The target is the mammalian cell entry protein from Rhodococcus sp. WMMA185.

Here is its sequence: MVVIAVVAAGWFGVGWSRALFVDKPIAAARDSALTGAQQAAINLNTVDSADIEGSFENMRSSITGEKMNQDLQATIDGLTDQMRESGASSRAELIHGTLTELNTDDGTAKALVVVAVTTTWPDRFNRVKVTMRLDVEDVDGVWRASSVEPVGGRIPLEEGRIPVDPTPSDMATAPDGDTGGQ

And here is the starting minibinder: NNEEEEMKMMMKLFRRIMKKILPRRLKEKAENPGITDEELARDLAKAAFLVLILLGKIFPIPPGQ

The predicted pose of the binder on its target:
């Protein structure tokens, strides 16, 4: 009786302790790292033409590390004027994301993230699929991208023209042409 | 044509930005003997990708094949 009770208590205690102090913190880190990678991928592909500086700040908040910060800043400095003049806006939608590596001791992870990026200019739009590999680091509870790389090329999903007449169509609404001006 | 002119401008901006990034990376490699040529090349490819992400917000770049 006592021996069985001790073995049972040990068995449940180990399982419950592992769930609380090992498995649950690892699962939380995995979820946070994946969310951070997905958000970084979205932010790096999101530009609001009405608030370009806010868009850049969202990008900065999603990255970490001296190299990544220097590269982003050099890019922003080099492109800001052209980006304002283009009138372009872009938005990213998450298609899929997965972690390929997680190191909870180092607070680092690697992710593959697939986004659909819709870019709208005054006279046209396109939508492409982009696959990104991200390295992310835990910076005081916030997972930020320390590097990004492409996986494959940009895959076309949709494109169209927007009439520049006084009566432009509504925001790139769904399929208009079935005549296949392919 | 307009597509050719857009490509020229895109490449001009790409080169201008990369000319700011490359010297910094070469200096880091010179100061850190542990950085390999392969590591440098990978770091530059990552920088180039970041630049191209933002360039794609300005120019309607055809999707890669």
């Amino acid at each position: 009786m006592v021996v069985i009770a001790v073995v049972a208590a040990g068995w449940f205690g180990v399982g419950w302790s592992r769930a609380l102090f090992v498995d649950k913190p690892i699962a939380a880190a995995r979820d946070s790292a994946l969310t951070g990678a997905q958000q970084a991928a979205i932010n790096l592909n999101t530009v609001d033409s009405a608030d370009i500086e806010g868009s850049f700040e969202n990008m900065r908040s999603s990255i970490t590390g001296e190299k990544m910060n220097q590269d982003l800043q050099a890019t922003i400095d080099g492109l800001t004027d052209q980006m304002r003049e283009s009138g372009a806006s872009s938005r990213a939608e998450l298609i899929h994301g997965t972690l390929t590596e997680l190191n909870t001791d180092d607070g680092t992870a690697k992710a593959l993230v697939v986004v659909a990026v819709t870019t709208t200019w005054p006279d046209r739009f396109n939508r492409v699929k982009v696959t990104m590999r991200l390295d992310v680091e835990d910076v005081d509870g916030v997972w930020r991208a320390s590097s990004v790389e492409p996986v494959g090329g940009r895959i076309p999903l949709e494109e169209g023209r927007i009439p520049v007449d006084p009566t432009p169509s509504d925001m790139a609404t769904a399929p208009d042409g079935d005549t296949g001006g392919q | 044509n307009n597509e050719e002119e857009e490509m020229k401008m895109m490449m001009k901006l790409f080169r201008r930005i990369m000319k700011k990034i490359l010297p910094r990376r070469l200096k880091e490699k010179a100061e850190n003997p542990g950085i390999t040529d392969e590591e440098l090349a990978r770091d530059l490819a990552k920088a180039a990708f970041l630049v191209l992400i933002l360039l794609g917000k300005i120019f309607p770049i055809p999707p890669g094949q």

Every verdict on binding comes from a predicted interface score, and the structures too are computed, not measured.

## Step 1: Positions 13, 25 and 61

We begin with the binder mutations L13->V/R25->E/I61->N, which come out far behind in the prediction. R25, on the first helix, forms a salt bridge with target D71 and hydrogen-bonds to the backbone of target K67. Glutamate pairs with K67 instead, but brings a negative charge close to D71. Meanwhile, V13 only grazes target L79 and Q82, and N61, in the tail loop, lets go of target R154. Repulsion and lost packing may both contribute. The starting design remains the running best.

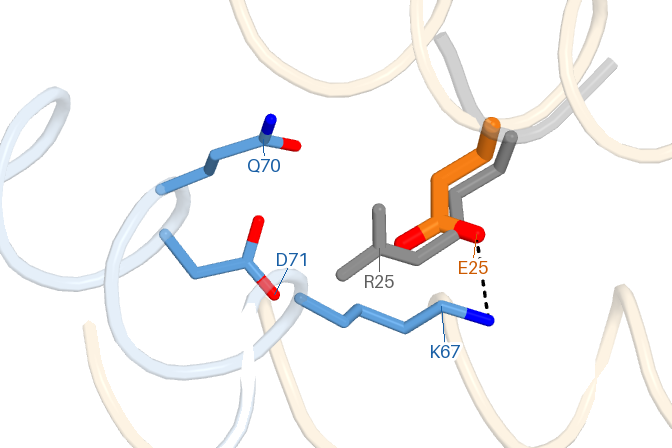
R25->E beside target K67, Q70 and D71, with the old side chain gray, the new one orange and the target's residues blue. In every panel, a dashed line is a polar contact in that particular model; the text counts only contacts that most of the models share.

## Step 2: Positions 47 and 61

A47->N/I61->W is predicted to be strongly deleterious. A47, on the second helix, rests against target D71, and I61 against target R154. Both replacements are larger, so crowding is plausible, but the variant cannot be placed reliably enough to tell.

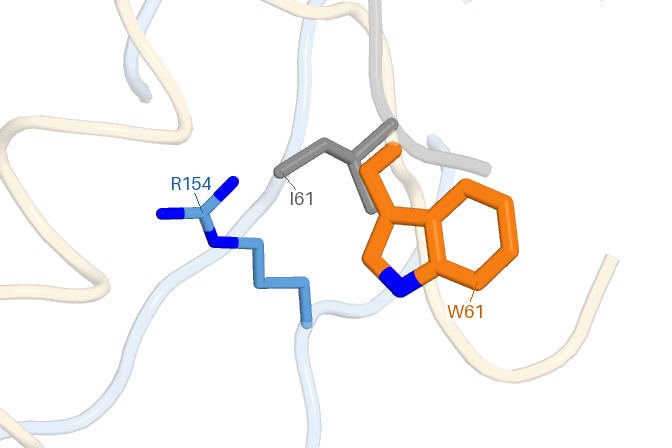
I61->W next to target R154.

## Step 3: An aspartate and two prolines

D43->N/P60->R/P63->D is far inferior by the score. Asparagine removes the charge that pairs D43 with target K67. In the tail, P60 lies against target W121 and R124, and P63 against target P156. Replacing rigid prolines with charged residues could loosen that loop, though the new arrangement is too uncertain to show it.

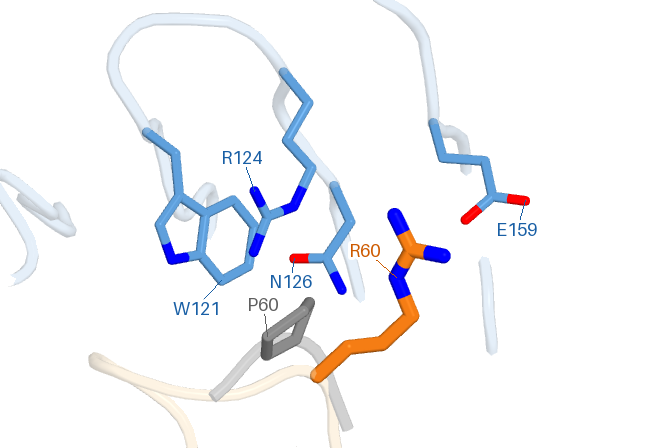
P60->R with target W121, R124, N126 and E159.

## Step 4: Two hydrophobic swaps

Next comes L54->M/I58->L, predicted to weaken binding. M54 keeps leucine's contacts with target M59 and T75 and also reaches F56 and M83. L58, however, loses target L79 and the backbone hydrogen bond to target W121, and binder V51 comes off target T75. These losses may outweigh methionine's longer reach, but we cannot blame either mutation alone.

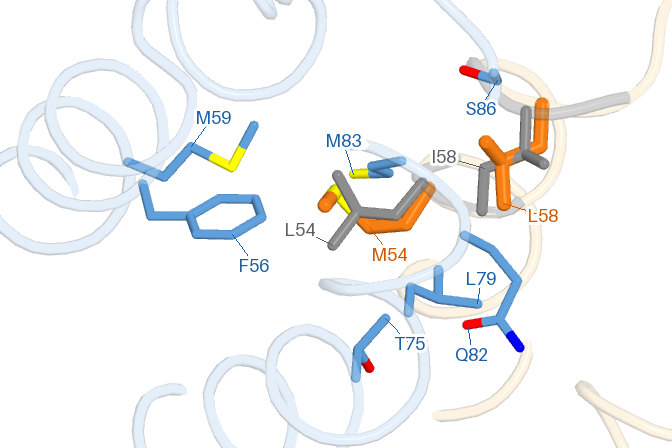
L54->M/I58->L among target F56, M59, T75, L79, Q82 and M83.

## Step 5: Two smaller side chains

With D43->A/V51->G, the design falls far behind in the prediction. Alanine cannot form the salt bridge to target K67, while glycine removes the side chain that meets target T75 and tends to destabilize a helix. Either could matter, and the model offers no dependable placement.

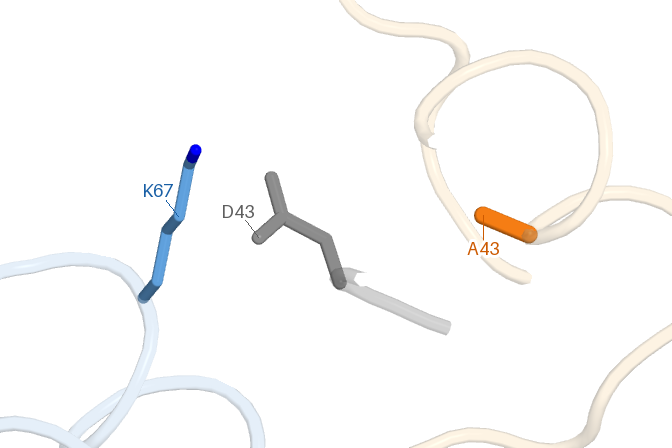
D43->A near target K67, with the variant laid onto the earlier design's pose.

## Step 6: Positions 57 and 59

K57->M/F59->Y is predicted to be beneficial. K57 hydrogen-bonds to target N45 and lies against S90. Methionine gives up that bond, stays against N45 and reaches the target's nonpolar V47, M59 and M83, which suit an uncharged chain. Binder position 59 merely shifts from brushing target W121 to brushing Q82. Elsewhere, binder K46 gains a salt bridge to target E149, while binder P60 leaves target R124. We cannot divide the credit, and both mutations enter the running best.

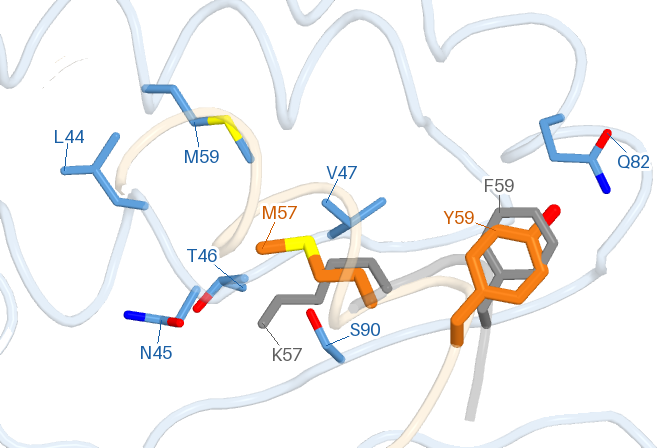
K57->M/F59->Y with target N45, V47, M59, Q82 and S90.

## Step 7: Positions 16 and 53

By the score, R16->A/I53->F is inferior to the new running best. F53 settles against target L44, N45 and M132, which isoleucine only skims, and adds a backbone hydrogen bond to target R154. But A16 loses arginine's hydrogen bond to the backbone of target G78, and binder L13 and I17 both leave target L79. A looser first helix may cost more than the ring supplies.

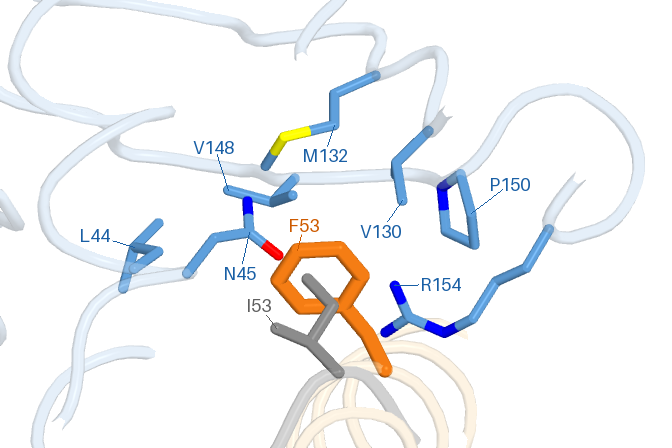
I53->F amid target L44, N45, M132, V148 and R154.

## Step 8: Two methionines

I53->M/Q65->M is predicted to be roughly neutral, so the running best stays. M53 also makes fuller contact with target L44, N45 and M132, but binder F49 loses M132, suggesting a trade of one contact for another. At the binder's end, neither Q65 nor M65 holds steadily to the target.

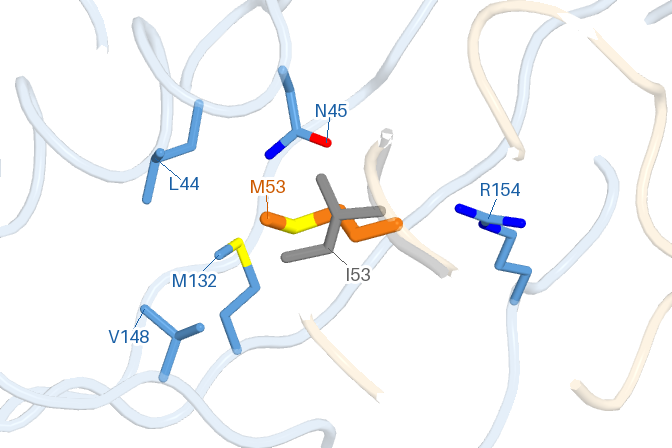
I53->M beside target L44, N45, M132, V148 and R154.

## Step 9: Along the second helix

K46->S/F49->I/I58->L comes out about level in the prediction and is not kept. Serine drops lysine's contacts with target S147 and E149, salt bridge included. I49 retains target E149 and P150 but loses M132 and V148, and L58 again loses target L79 and W121. Binder I53 now presses against target M132, V148 and P150, so a neighbor may be compensating for the missing ring.

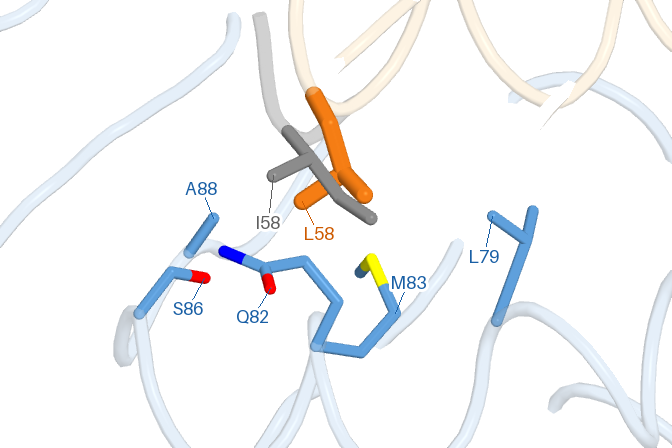
I58->L with target L79, Q82, M83, S86 and A88.

## Step 10: Two valines

For I17->V/K46->V, the prediction is weaker binding. V17 keeps target T75, G78 and L79 but no longer reaches A74. V46 cannot pair with target E149, and binder L50 loses target M68. New polar contacts, from binder R24 to target Q70 and binder R42 to target D135, apparently fall short, with R42 also approaching the like charge of target K110.

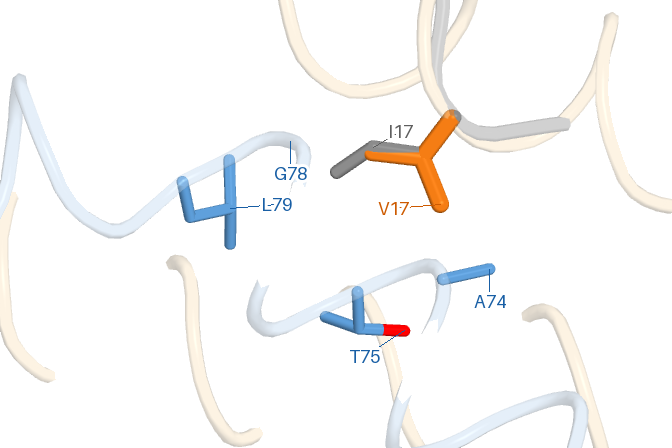
I17->V against target A74, T75, G78 and L79.

## Step 11: Positions 17 and 59

I17->Y/Y59->Q ends up far behind in the prediction. I17 fits against the target helix around G78, where a tyrosine may be too bulky. Y59 has only a glancing contact with target Q82, which makes position 17 the likelier cause, but we have no trustworthy structure to check.

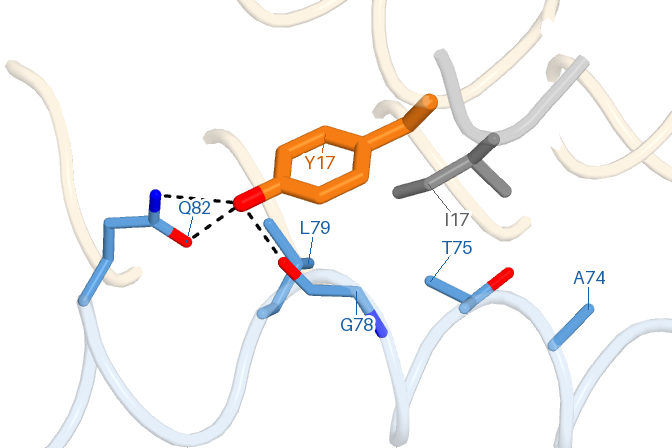
I17->Y beside target A74, T75, G78, L79 and Q82.

## Step 12: Two acidic residues

L55->D/Y59->E is predicted to weaken binding sharply. L55 makes a hydrophobic contact with target L79, and Y59 skims target Q82. Putting aspartate against a leucine probably carries a desolvation cost, although the variant finds no clear binding position.

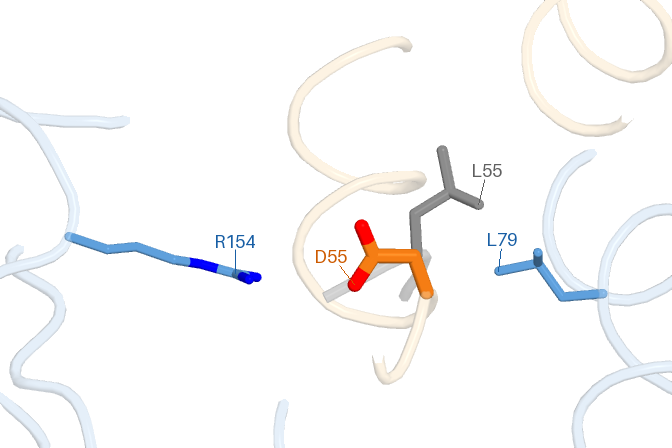
L55->D with target L79 and R154.

## Step 13: Positions 16, 17 and 57

R16->K/I17->V/M57->K comes out ahead in the prediction. K16 preserves the hydrogen bond to the backbone of target G78 and adds packing there. V17 this time keeps all of isoleucine's partners, including target A74. The restored K57 leaves target N45, V47 and M59, lies along M83 and S90, and makes backbone hydrogen bonds with S86 and W121. Binder R42 also pairs with target E149, and binder P60 regains target R124.

All three mutations pass into the running best. None is isolated, but we do learn that a good prediction does not require methionine at 57.

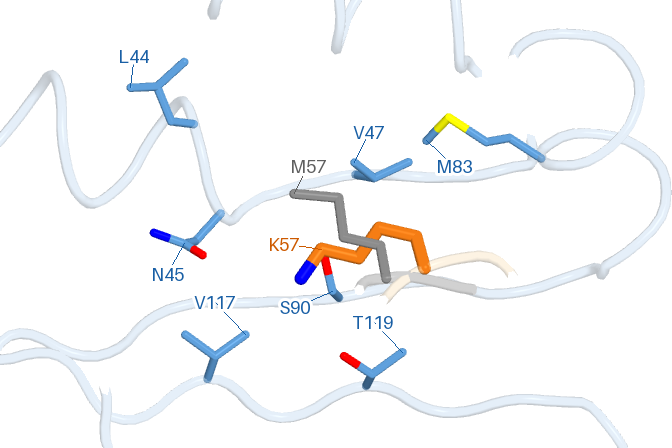
M57->K among target N45, V47, M83, S90 and T119.

## Step 14: Positions 28 and 43

The score rates E28->M/D43->V far inferior. E28 makes only light contact with target K67 and Q70, whereas D43 forms a salt bridge with K67. Removing both acids near that lysine is a plausible cause, though the new contacts cannot be read with confidence.

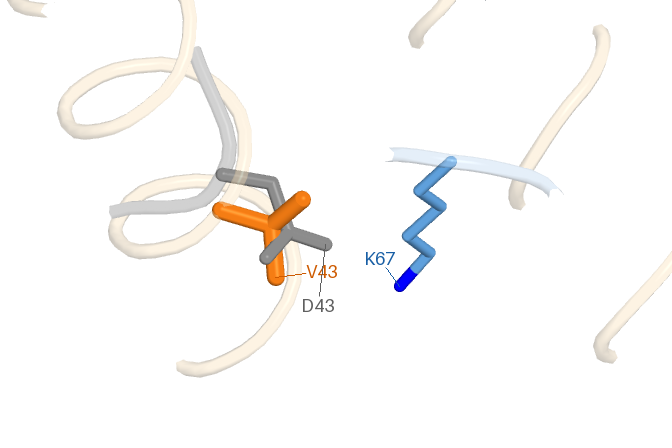
D43->V near target K67, with the variant superimposed on the earlier design's pose.

## Step 15: Positions 57, 58 and 65

K57->F/I58->F/Q65->M is predicted to be highly deleterious. F57 contacts target N45, V47 and S90 but lacks the backbone hydrogen bonds to S86 and W121. F58 keeps target M83 and adds S86, while losing L79, Q82 and its own bond to W121. M65 loses the backbone hydrogen bond that Q65 now makes with target R154. The rings may be displacing the helix end and the tail together.

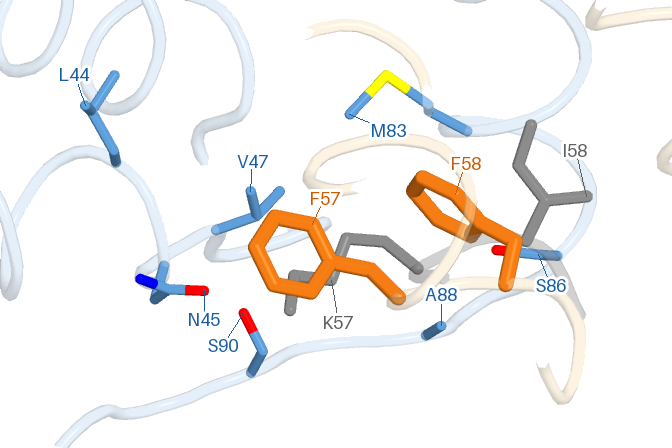
K57->F/I58->F with target N45, V47, M83, S86 and S90.

## Step 16: Positions 28, 43 and 54

E28->D/D43->L/L54->I lands behind the running best in the prediction. D28 stays peripheral, and I54 keeps leucine's partners while adding target L79. L43 still leans on target K67, but without a salt bridge, and binder R42 loses its pairing with target E149. Those electrostatic losses may outweigh the added packing, yet the modelled complex does hold together without D43.

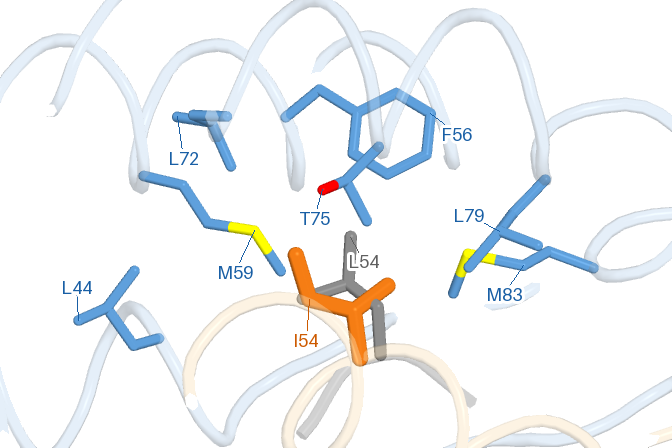
L54->I surrounded by target M59, T75, L79 and M83.

## Step 17: Positions 50, 52 and 57

L50->D/L52->A/K57->R is predicted to weaken binding greatly. L50 nestles among target M68, D71 and L72, so aspartate would put a charge beside nonpolar side chains and another acid. The backbone hydrogen bonds from L52 to target R154, and from K57 to target S86 and W121, could suffer too. Without a reliable placement, this remains inference.

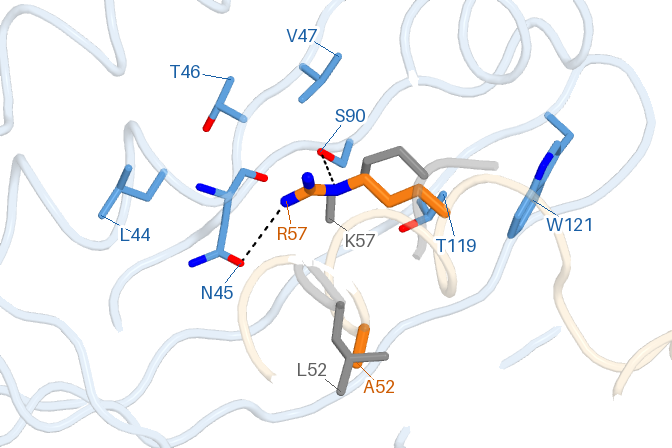
K57->R/L52->A with target N45, V47, S90, T119 and W121.

## Step 18: Positions 43, 51 and 54

D43->Y/V51->N/L54->M is inferior by a wide margin in the score. Tyrosine removes the charge facing target K67, asparagine puts a polar amide where valine meets target T75, and methionine alters the side chain lying against target M59, T75 and M83. The predicted arrangement is too uncertain to separate these effects.

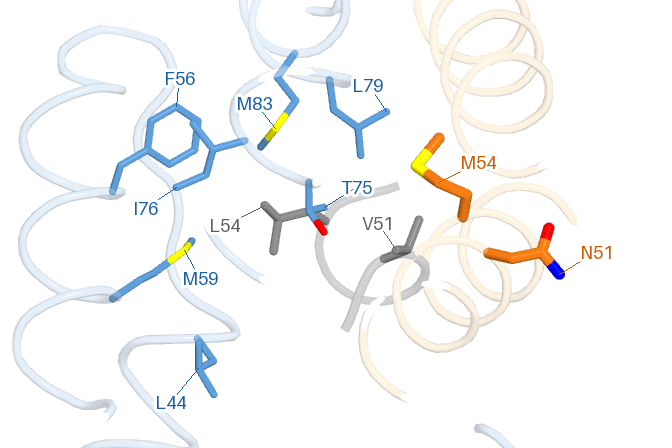
L54->M/V51->N near target M59, T75, L79 and M83, with the variant overlaid on the earlier design's pose.

## The design and its interface

The overall best is the design from step 13: NNEEEEMKMMMKLFRKVMKKILPRRLKEKAENPGITDEELARDLAKAAFLVLILLGKIYPIPPGQ

It differs from the start by R16->K/I17->V/F59->Y and comes out far ahead of it in the prediction, with a confidently modelled interface. Its new contacts lie largely at unchanged residues, so the mutated side chains alone do not explain the gain.

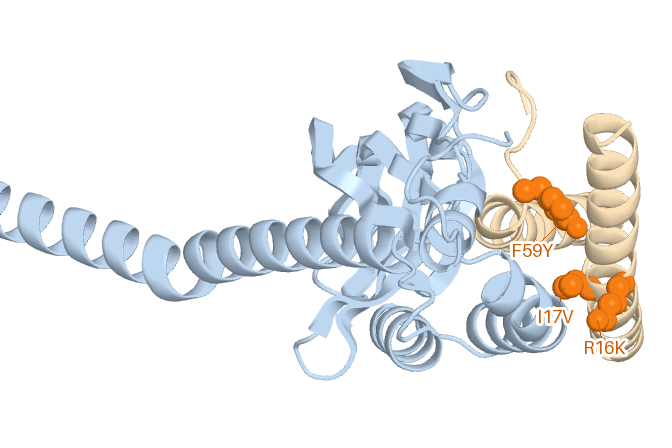
The whole final complex, with the target pale blue, the binder pale orange and the side chains that differ from the start as orange spheres.

So what does this target want? The predictions favor an aliphatic face, made of binder L13, V17, I21, L50, V51, L54, L55 and I58, against the target's helical surface from M68 to M83. Beside it, they favor matched charges: binder R25 with target D71, and binder D43 with target K67. Every variant replacing D43 falls behind, though always alongside other mutations.

The best predicted design also has a long hydrogen-bond donor at binder position 16 for target G78, a small residue at 47, and tyrosine at 59. Position 57 accommodates lysine or methionine, and the tail lies along target W121, R124 and R154. Binder positions 46, 49 and 53, facing the target's strands, appear more forgiving.

Judging from combined mutations, the predictions disfavor polar or charged residues at binder positions 50, 51 and 55, acids next to target D71, aromatic rings at 17 or at 57 and 58 together, and charged replacements for the tail's prolines. They favor modest changes that keep both helices and the tail seated at once.